Mutating a nanobody against a Coccolithovirus kinase domain

The target was a protein kinase domain-containing protein from Coccolithovirus, possibly a single domain of a longer chain. The site lay in the C-terminal part of the sequence, across helical segments and their neighbouring loops. The binder was a 113-residue nanobody (VHH). All structures and binding effects here came from computation, and none was measured.

Target sequence: MSTNSYVSQIIVLTDAIITDCTPFTSGGHSSIYTGKVNMKGSMTQNVIVKYLTNDFYTEGENEVRFAREQFRHPNITEIIAAETTPIGTYICMPIYARSMADVIYSTDPINDRLRLMSELIAALSHLHNNSFVHRDIKPENIMLTSQRKVVLIDFSLSGLIQPGEVEEFAPHAEWYRGPEYYFHEQNDPMKADIWALGMTLIEFDTRKPILSHAPNRTYCTYLSKLVYPVPLNDTSGRDHFIYQRLVNGNGTLPFKEMNNLLCINPKLRTC

Starting nanobody: DVQLQASGGGSVQAGGSLRLSCVASQNVDDFVSVGWYRQVPGSQRERVALIFVDVIFYAGSVEGRFTISRDNAKNSIYLQMNNLKPEDSAVYYCRAIESKLYWGQGTQVTVSS

This is the structural model for those sequences.
Amino acid sequence: MSTNSYVSQIIVLTDAIITDCTPFTSGGHSSIYTGKVNMKGSMTQNVIVKYLTNDFYTEGENEVRFAREQFRHPNITEIIAAETTPIGTYICMPIYARSMADVIYSTDPINDRLRLMSELIAALSHLHNNSFVHRDIKPENIMLTSQRKVVLIDFSLSGLIQPGEVEEFAPHAEWYRGPEYYFHEQNDPMKADIWALGMTLIEFDTRKPILSHAPNRTYCTYLSKLVYPVPLNDTSGRDHFIYQRLVNGNGTLPFKEMNNLLCINPKLRTC
Amino acid sequence: DVQLQASGGGSVQAGGSLRLSCVASQNVDDFVSVGWYRQVPGSQRERVALIFVDVIFYAGSVEGRFTISRDNAKNSIYLQMNNLKPEDSAVYYCRAIESKLYWGQGTQVTVSS
């Protein structure tokens, strides 16, 4: 009762019925279950059910809005059902085998790093080309399918934005924030996504999560040495070889693509 | 939540000095980034000076004239402004980052010819 008192019921949505919810895990904004969904006129399918209480109404609405965009990309999650109800928001999505975070902490061999990098760059480029930003790129939000494809998930902080628009908000987890967050009043959320992808790929490539588990001050100390002495707004397009410095000879990903993601000057940073 | 209280603004003749202070409601050593920004009406807010961890950055227009510092014992961030020019007239804001970004209220600096 204490672990499943809310979602043990049948959940009736406008065009779907959710059943058999079993607690699986939780996120910062949501409870995660395995369950079943029956869409009208379709067979029942096994799903991940994400539930956000009304304390996270905005995050729930962002996920519903994402579902309405109907992105059709092999490396971006499908949303099977999404609805805000009076008691919260329900999101149904496919079951994925494991997260990239799970892979980083495992001893399993990784034989296809270049393809997985290319898939993630393609996914993020697709979102950005459609004026959409993720705002929470990190290993926990990248899933691996049983067919070893990467899939970007968790759009609770996502939204539409015009290229070049800026915001003071930088919701990425502390270890994935770009240097411009600490220097500028306003940040370009597309460029923030790209930096976060670069940092995620460093962790994946090296399987050295020390920065992602270190106190935020340790990350910021390291980052401060990377940006000194070059002023962000005065950089003439020079690449500071950030990837090479971060991996310290232990990286296997191509330098050009990685340094494009990890360019200190956000105006020059690109997928 | 963190509170930042900025003070020390005022009117001064060109060539004069002012010292801005920003008192935080928590230990300033907890911030990974502390800084001063300024804004004139109709313009974007610009970075004046910043301490990011242990690295200090200045806008080119103030380098050599302004000095940012912090005093952990007083939970304070300072901007010493020397050899002030009329173009330094603006509202000055302190900013601090730990896991979130915080702004103080502005303090007006007016420099007369």

Residues were numbered sequentially along each chain, not by an antibody scheme; those numbered 168 or higher belong to the target and the rest to the binder. In the starting model, the nanobody's three CDR loops and part of its framework met the target's Y181, Y182 and F183, nearby loop residues such as E168, H184 and E185, and a helical stretch from N216 to Y228. Each round made one mutation in the working design, the best so far, and was compared with it.

In round 1, swapping in F57Y was predicted to leave the nanobody an equally good binder. This CDR2 residue packed against the target's F183 as either phenylalanine or tyrosine. The ring was preserved, and the added hydroxyl seemed to offer nothing. The working design kept F57.

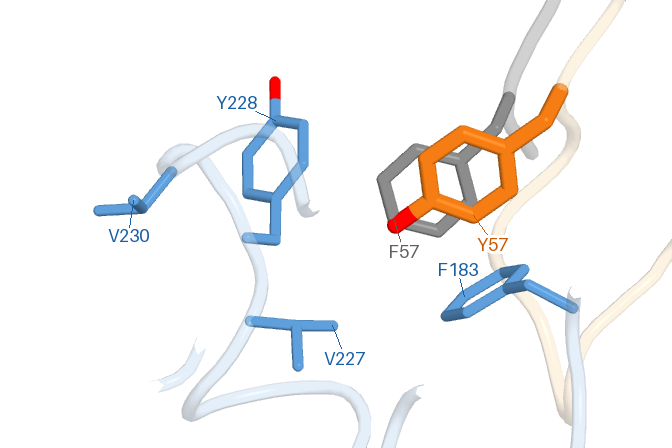
F57Y near target F183, V227 and Y228, with the old side chain in gray, the new one in orange and target residues in blue. Here and below, any dashes link polar atoms that lie close in one sampled model; the discussion ignores those that don't recur across predictions.

With V53T in round 2, the binder appeared in the model to bind about as tightly. In CDR2, valine had rested on the target's C220 and S224. Threonine, similar in shape but polar, touched C220 and T221 and hydrogen-bonded to S224. Elsewhere, the binder's E98 lost its backbone hydrogen bond to N216, which may have offset any gain. V53 stayed.

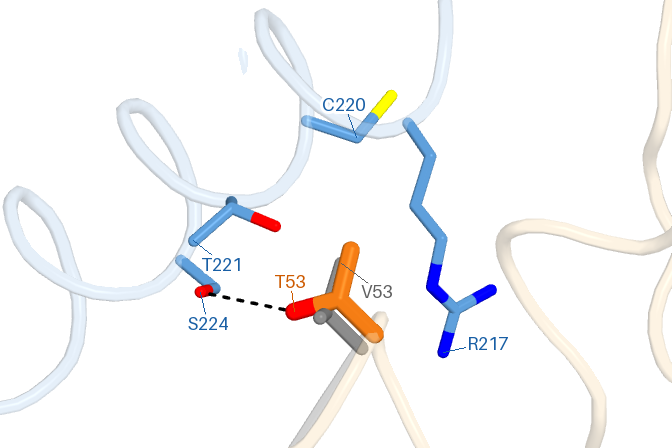
V53T beside target C220, T221 and S224.

Round 3 made V32L in CDR1, which weakened predicted binding. Valine had sat against the target's Y182, R217 and C220. The leucine variant could not be placed reliably, so its contacts were unknown, but a longer side chain may have been hard to fit among those three neighbours. V32 was retained.

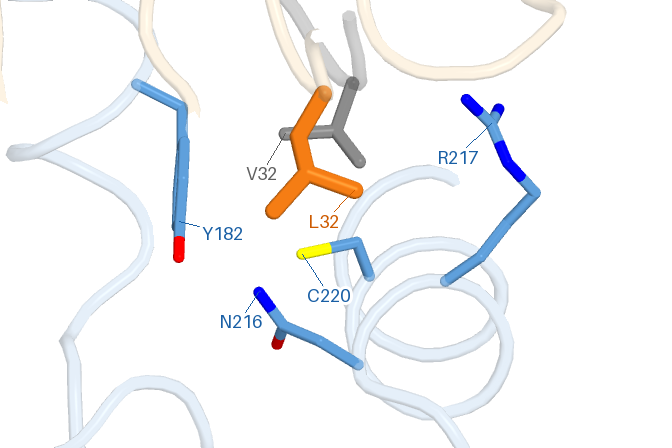
V32L among target Y182, R217 and C220.

With F31Q in round 4, the prediction was that the binder might well bind far less avidly. This CDR1 residue had hydrogen-bonded to the target's R217 through its backbone, which glutamine could also do, so that contact did not explain the drop. The variant gave no dependable pose. Perhaps the ring supported the loop's shape, and F31 was kept.

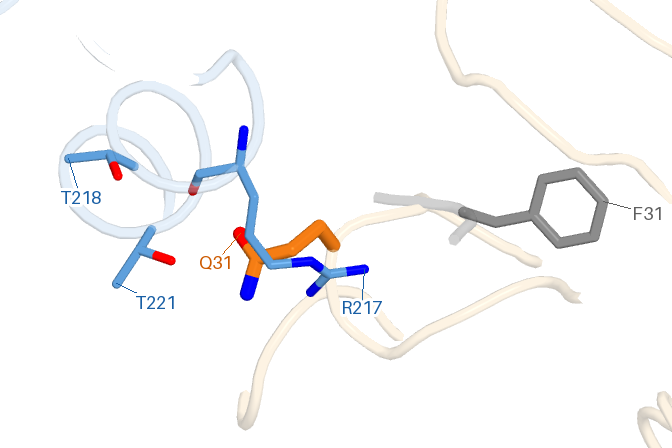
F31Q, laid onto the earlier design's pose, near target R217, T218 and T221.

For S33R in round 5, the computed binding outlook was strongly negative. The small CDR1 serine had lain against the target's Y182 and hydrogen-bonded to its backbone. No convincing complex emerged with arginine, whose long, charged side chain probably lacked room so close to the target's main chain. The mutation was dropped.

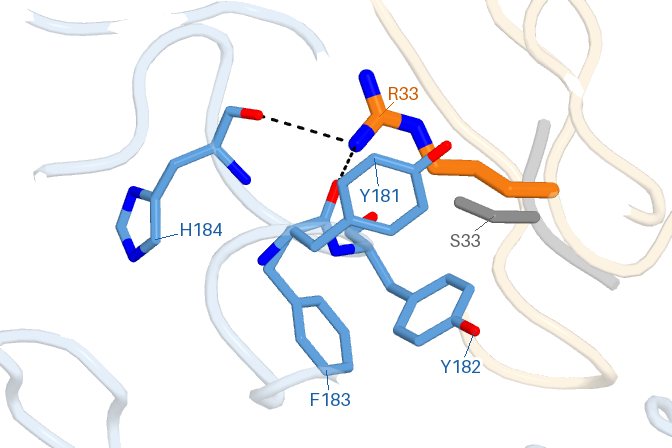
S33R next to target Y181, Y182, F183 and H184.

Swapping in L101K in round 6 was predicted to make the nanobody a stronger binder. The CDR3 leucine had only grazed the target's E168 and Y181. Lysine packed on Y181 and hydrogen-bonded to the backbones of E168, Y181, H184 and E185, while the binder's R95 gave up its bond to the H184 backbone. An ammonium group on a flexible chain suits a cluster of backbone carbonyls, which leucine cannot satisfy, and this probably drove the gain. K101 entered the working design.

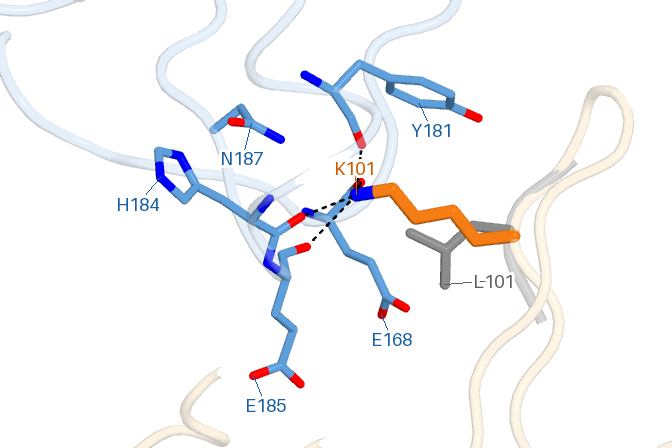
L101K among target E168, Y181, H184 and E185.

With F52V in round 7, the modelled binder appeared to bind much less tightly. The CDR2 phenylalanine had bridged both parts of the site, contacting the target's Y182 and F183 on one side and C220, L223 and S224 on the other. The variant's placement was too uncertain to read, but valine was presumably too short to fill this largely hydrophobic space. F52 remained.

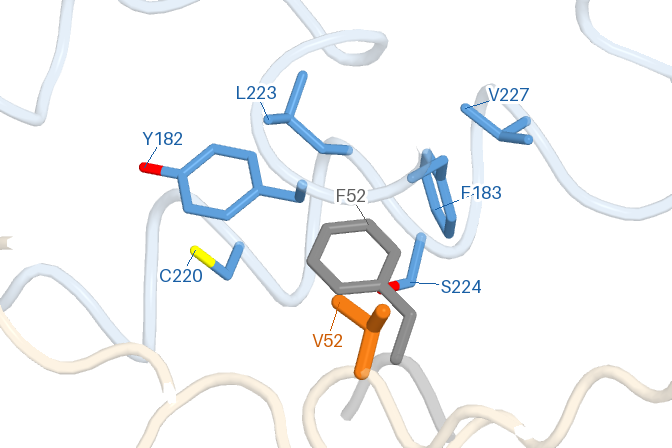
F52V amid target Y182, F183, C220, L223 and S224.

Round 8 tried V53F in CDR2, which sharply weakened predicted binding. In the working design, valine lay against the target's C220, T221 and S224, and with phenylalanine no trustworthy pose was found. Since threonine had been tolerated, the likely limit was size: a small, branched residue fitted against this helix and a ring did not. V53 was left in place.

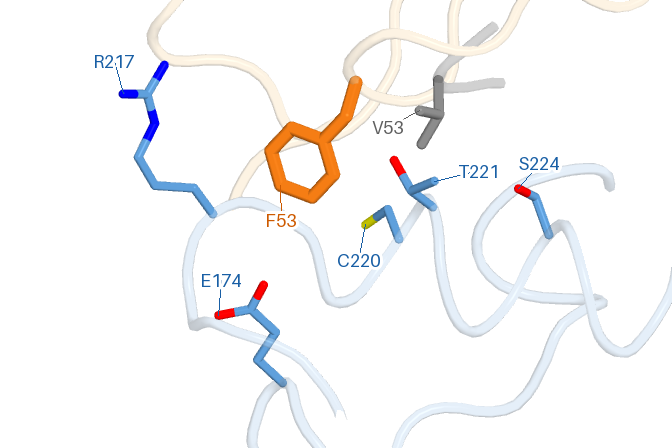
V53F against target C220, T221 and S224.

With V55Y in round 9, the model suggested that the binder might well bind more avidly. Valine at this CDR2 position had reached only the target's Y228. Tyrosine kept that contact and extended to S224 and K225, so the benefit plausibly came from a longer side chain covering more of the helix. Y55 joined K101 in the working design.

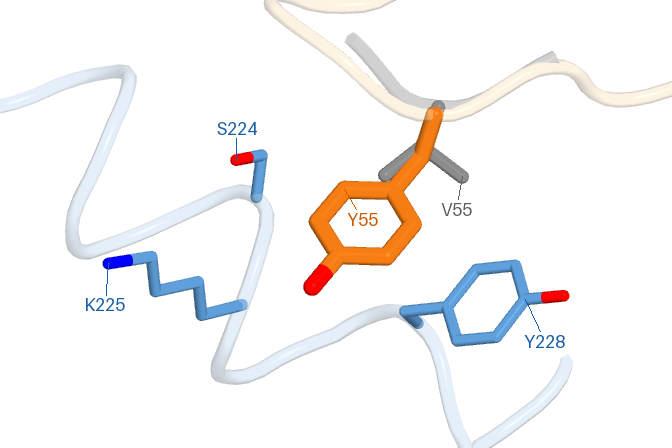
V55Y alongside target S224, K225 and Y228.

For L50G in round 10, the predicted binding outlook was markedly negative. The CDR2 leucine had packed on the target's F183, whereas glycine held no stable contact. The binder's F57 also lost touch with Y228, although its R47 gained a hydrogen bond to the F183 backbone. Removing the side chain probably left a gap beside the F183 ring. L50 was kept.

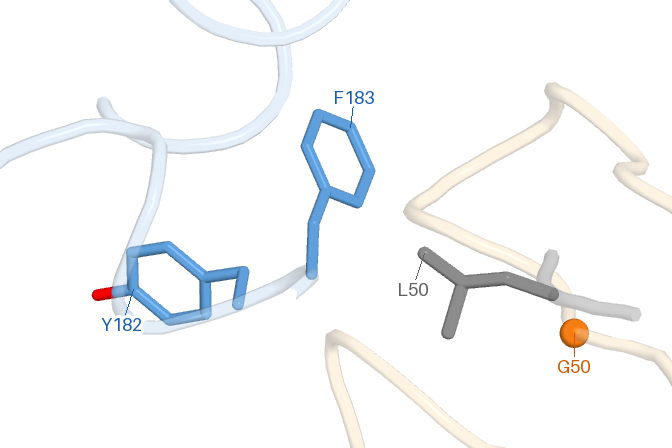
L50G near target Y182 and F183.

Swapping in D29Y in round 11 was expected to leave binding about unchanged. Both aspartate and tyrosine at this CDR1 position hydrogen-bonded to the target's R217 through the backbone. That bond needs no particular side chain, which may be why replacing an acid with a ring mattered little. The working design kept D29.

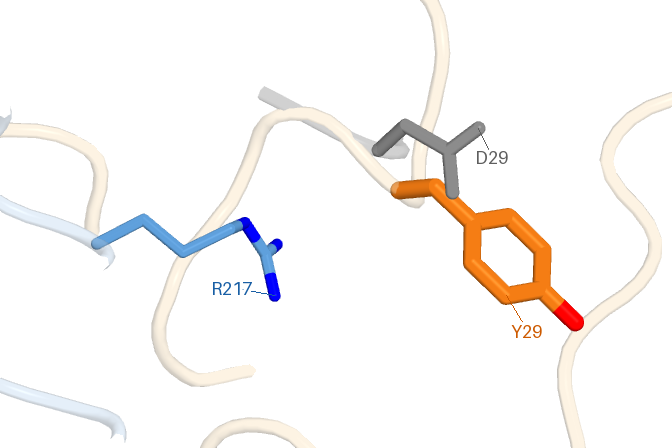
D29Y near target R217.

With K101G in round 12, the binder appeared, by computation, to bind far less tightly. Lysine had packed on the target's Y181 and bonded to the backbones of Y181, H184 and E185; glycine merely brushed Y181. The binder's R95 and W103 also lost hydrogen bonds, to the Y182 backbone and to E168, while R47 gained one to the F183 backbone. Together with round 6, this pointed to the lysine side chain as an anchor for CDR3. K101 stayed.

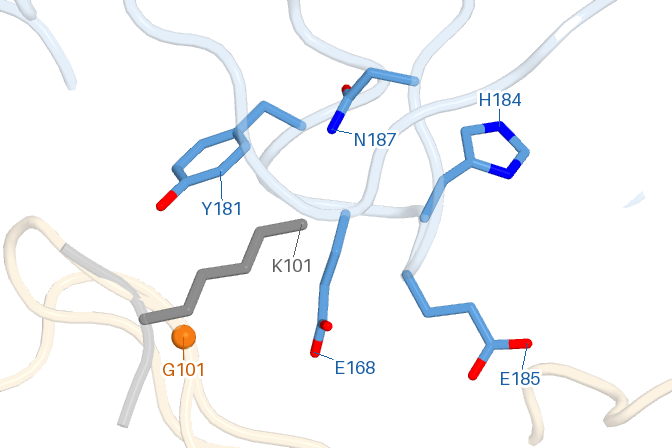
K101G among target E168, Y181, H184 and E185.

Round 13 made L50W in CDR2, which greatly weakened predicted binding. Despite its size, tryptophan hardly met the target's F183, on which leucine had packed. The binder's S33 and Y37 lost their hydrogen bonds to the backbones of Y182 and F183, Y37 took over from R45 in packing on E185, and V32 picked up N216. The bulky ring seemed to shift the interface. With glycine also unfavorable, the position apparently needed a medium-sized residue, and L50 remained.

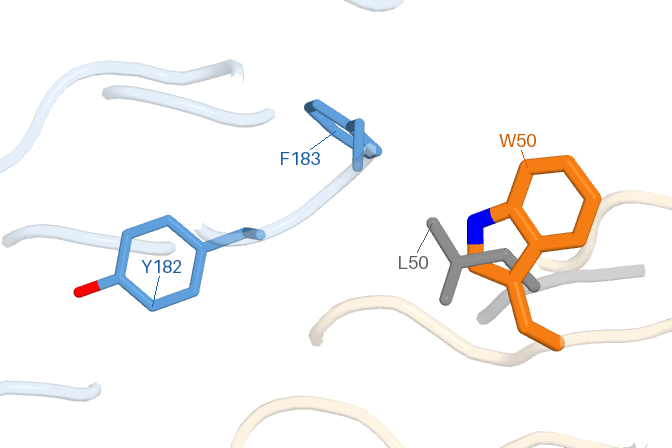
L50W near target Y182 and F183.

With F57L in round 14, the prediction was that the binder might well bind much less avidly. In the working design, phenylalanine touched both F183 and Y228 on the target, while leucine reached only F183. The binder's S33 and W103 lost their hydrogen bonds to the target, and R47 traded packing on F183 for a bond to its backbone. Hydrophobicity alone seemed insufficient where a flat ring had spanned two target aromatics. F57 was retained.

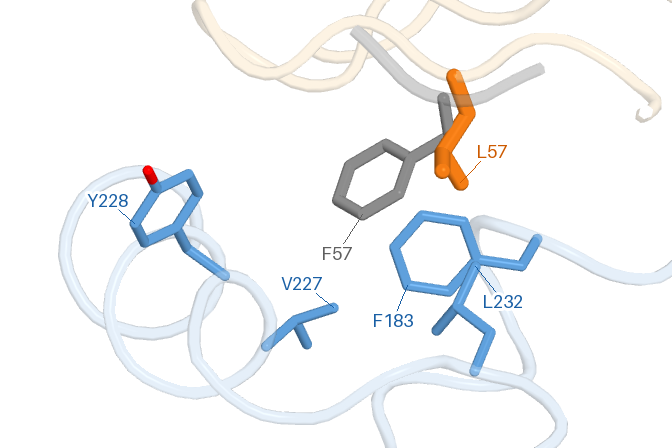
F57L near target F183, V227 and Y228.

For F57T in round 15, the computed binding outlook was negative. Threonine lost the target's Y228 and scarcely touched F183. The binder's R47 also came off F183, while Y55 left S224 and K225 and gained contact with F183. Of the replacements at 57, only tyrosine had held up, suggesting a need for a ring, though the contacts did not clearly explain why threonine cost less than leucine. F57 again stayed.

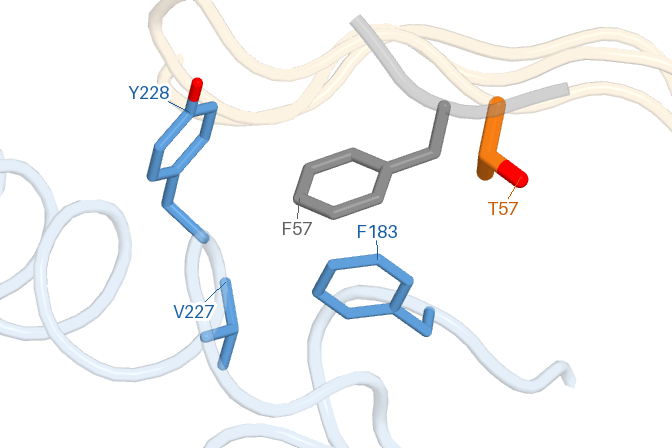
F57T near target F183, V227 and Y228.

Swapping in Y55Q in round 16 was predicted to leave the nanobody about as good a binder. Glutamine still packed on the target's S224 and Y228, losing only K225. The earlier gain over valine therefore seemed to reflect reach along the helix more than aromatic character. The working design kept Y55.

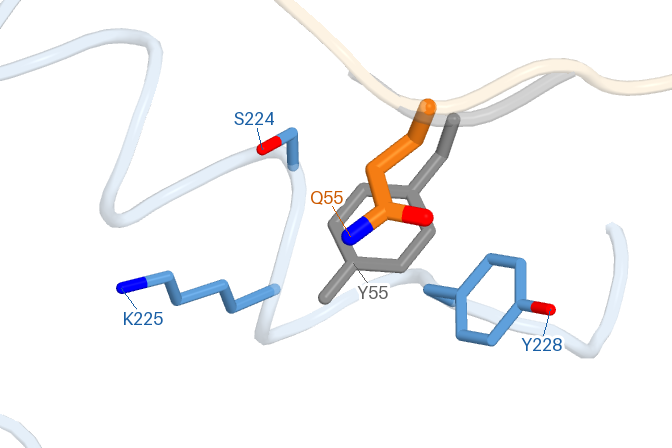
Y55Q alongside target S224, K225 and Y228.

With I97N in round 17, the modelled binder appeared to bind far less tightly. The CDR3 isoleucine had packed on the target's Y181 and Y182, but asparagine met only Y182. The binder's F31 and V32 lost R217, and R45 no longer packed on E185. New hydrogen bonds from S33 and Y37 to H184 did not compensate. A polar amide was probably a poor partner for the two tyrosine rings, and I97 was kept.

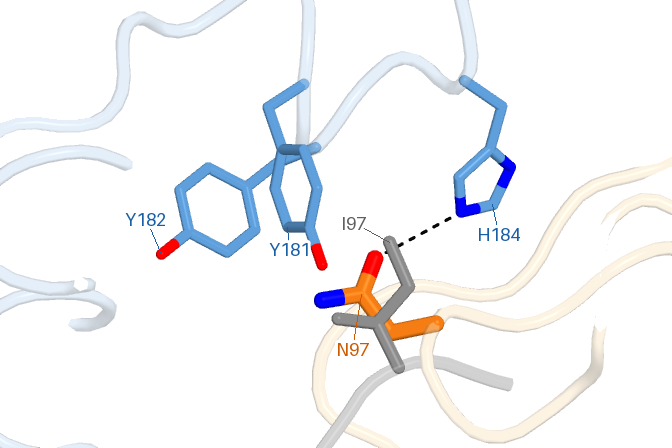
I97N beside target Y181, Y182 and H184.

The best design overall was the one reached in round 9, carrying L101K and V55Y. Its predicted binding was far better than that of the start, with moderate confidence in the modelled interface.

Final nanobody: DVQLQASGGGSVQAGGSLRLSCVASQNVDDFVSVGWYRQVPGSQRERVALIFVDYIFYAGSVEGRFTISRDNAKNSIYLQMNNLKPEDSAVYYCRAIESKKYWGQGTQVTVSS

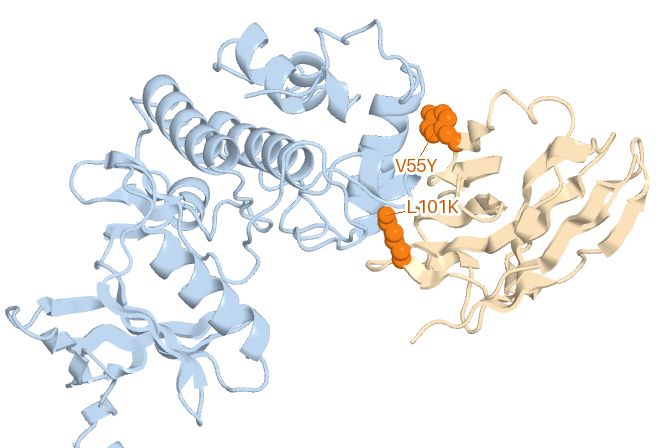
The whole final complex, with the target in pale blue, the binder in pale orange and the side chains that differ from the start as orange spheres.

Overall, the predictions favored close hydrophobic packing around the target's Y181, Y182 and F183. On the binder, that meant a large ring at 52, phenylalanine or tyrosine at 57, a medium aliphatic residue at 50 and isoleucine at 97. They also favored lysine at 101, to bond with the target backbone at Y181, H184 and E185, and a side chain at 55 long enough to reach both S224 and Y228, such as tyrosine or glutamine. Compact residues suited the close approaches: valine at 32, serine at 33 and valine or threonine at 53. Position 29 tolerated a very different side chain, whereas F31 was best left alone even though it bonded through its backbone. The changes to avoid, by these predictions, were added bulk at 32, 33, 50 or 53, glycine at 50 or 101, loss of the ring at 31, 52 or 57, and a polar residue like asparagine at 97.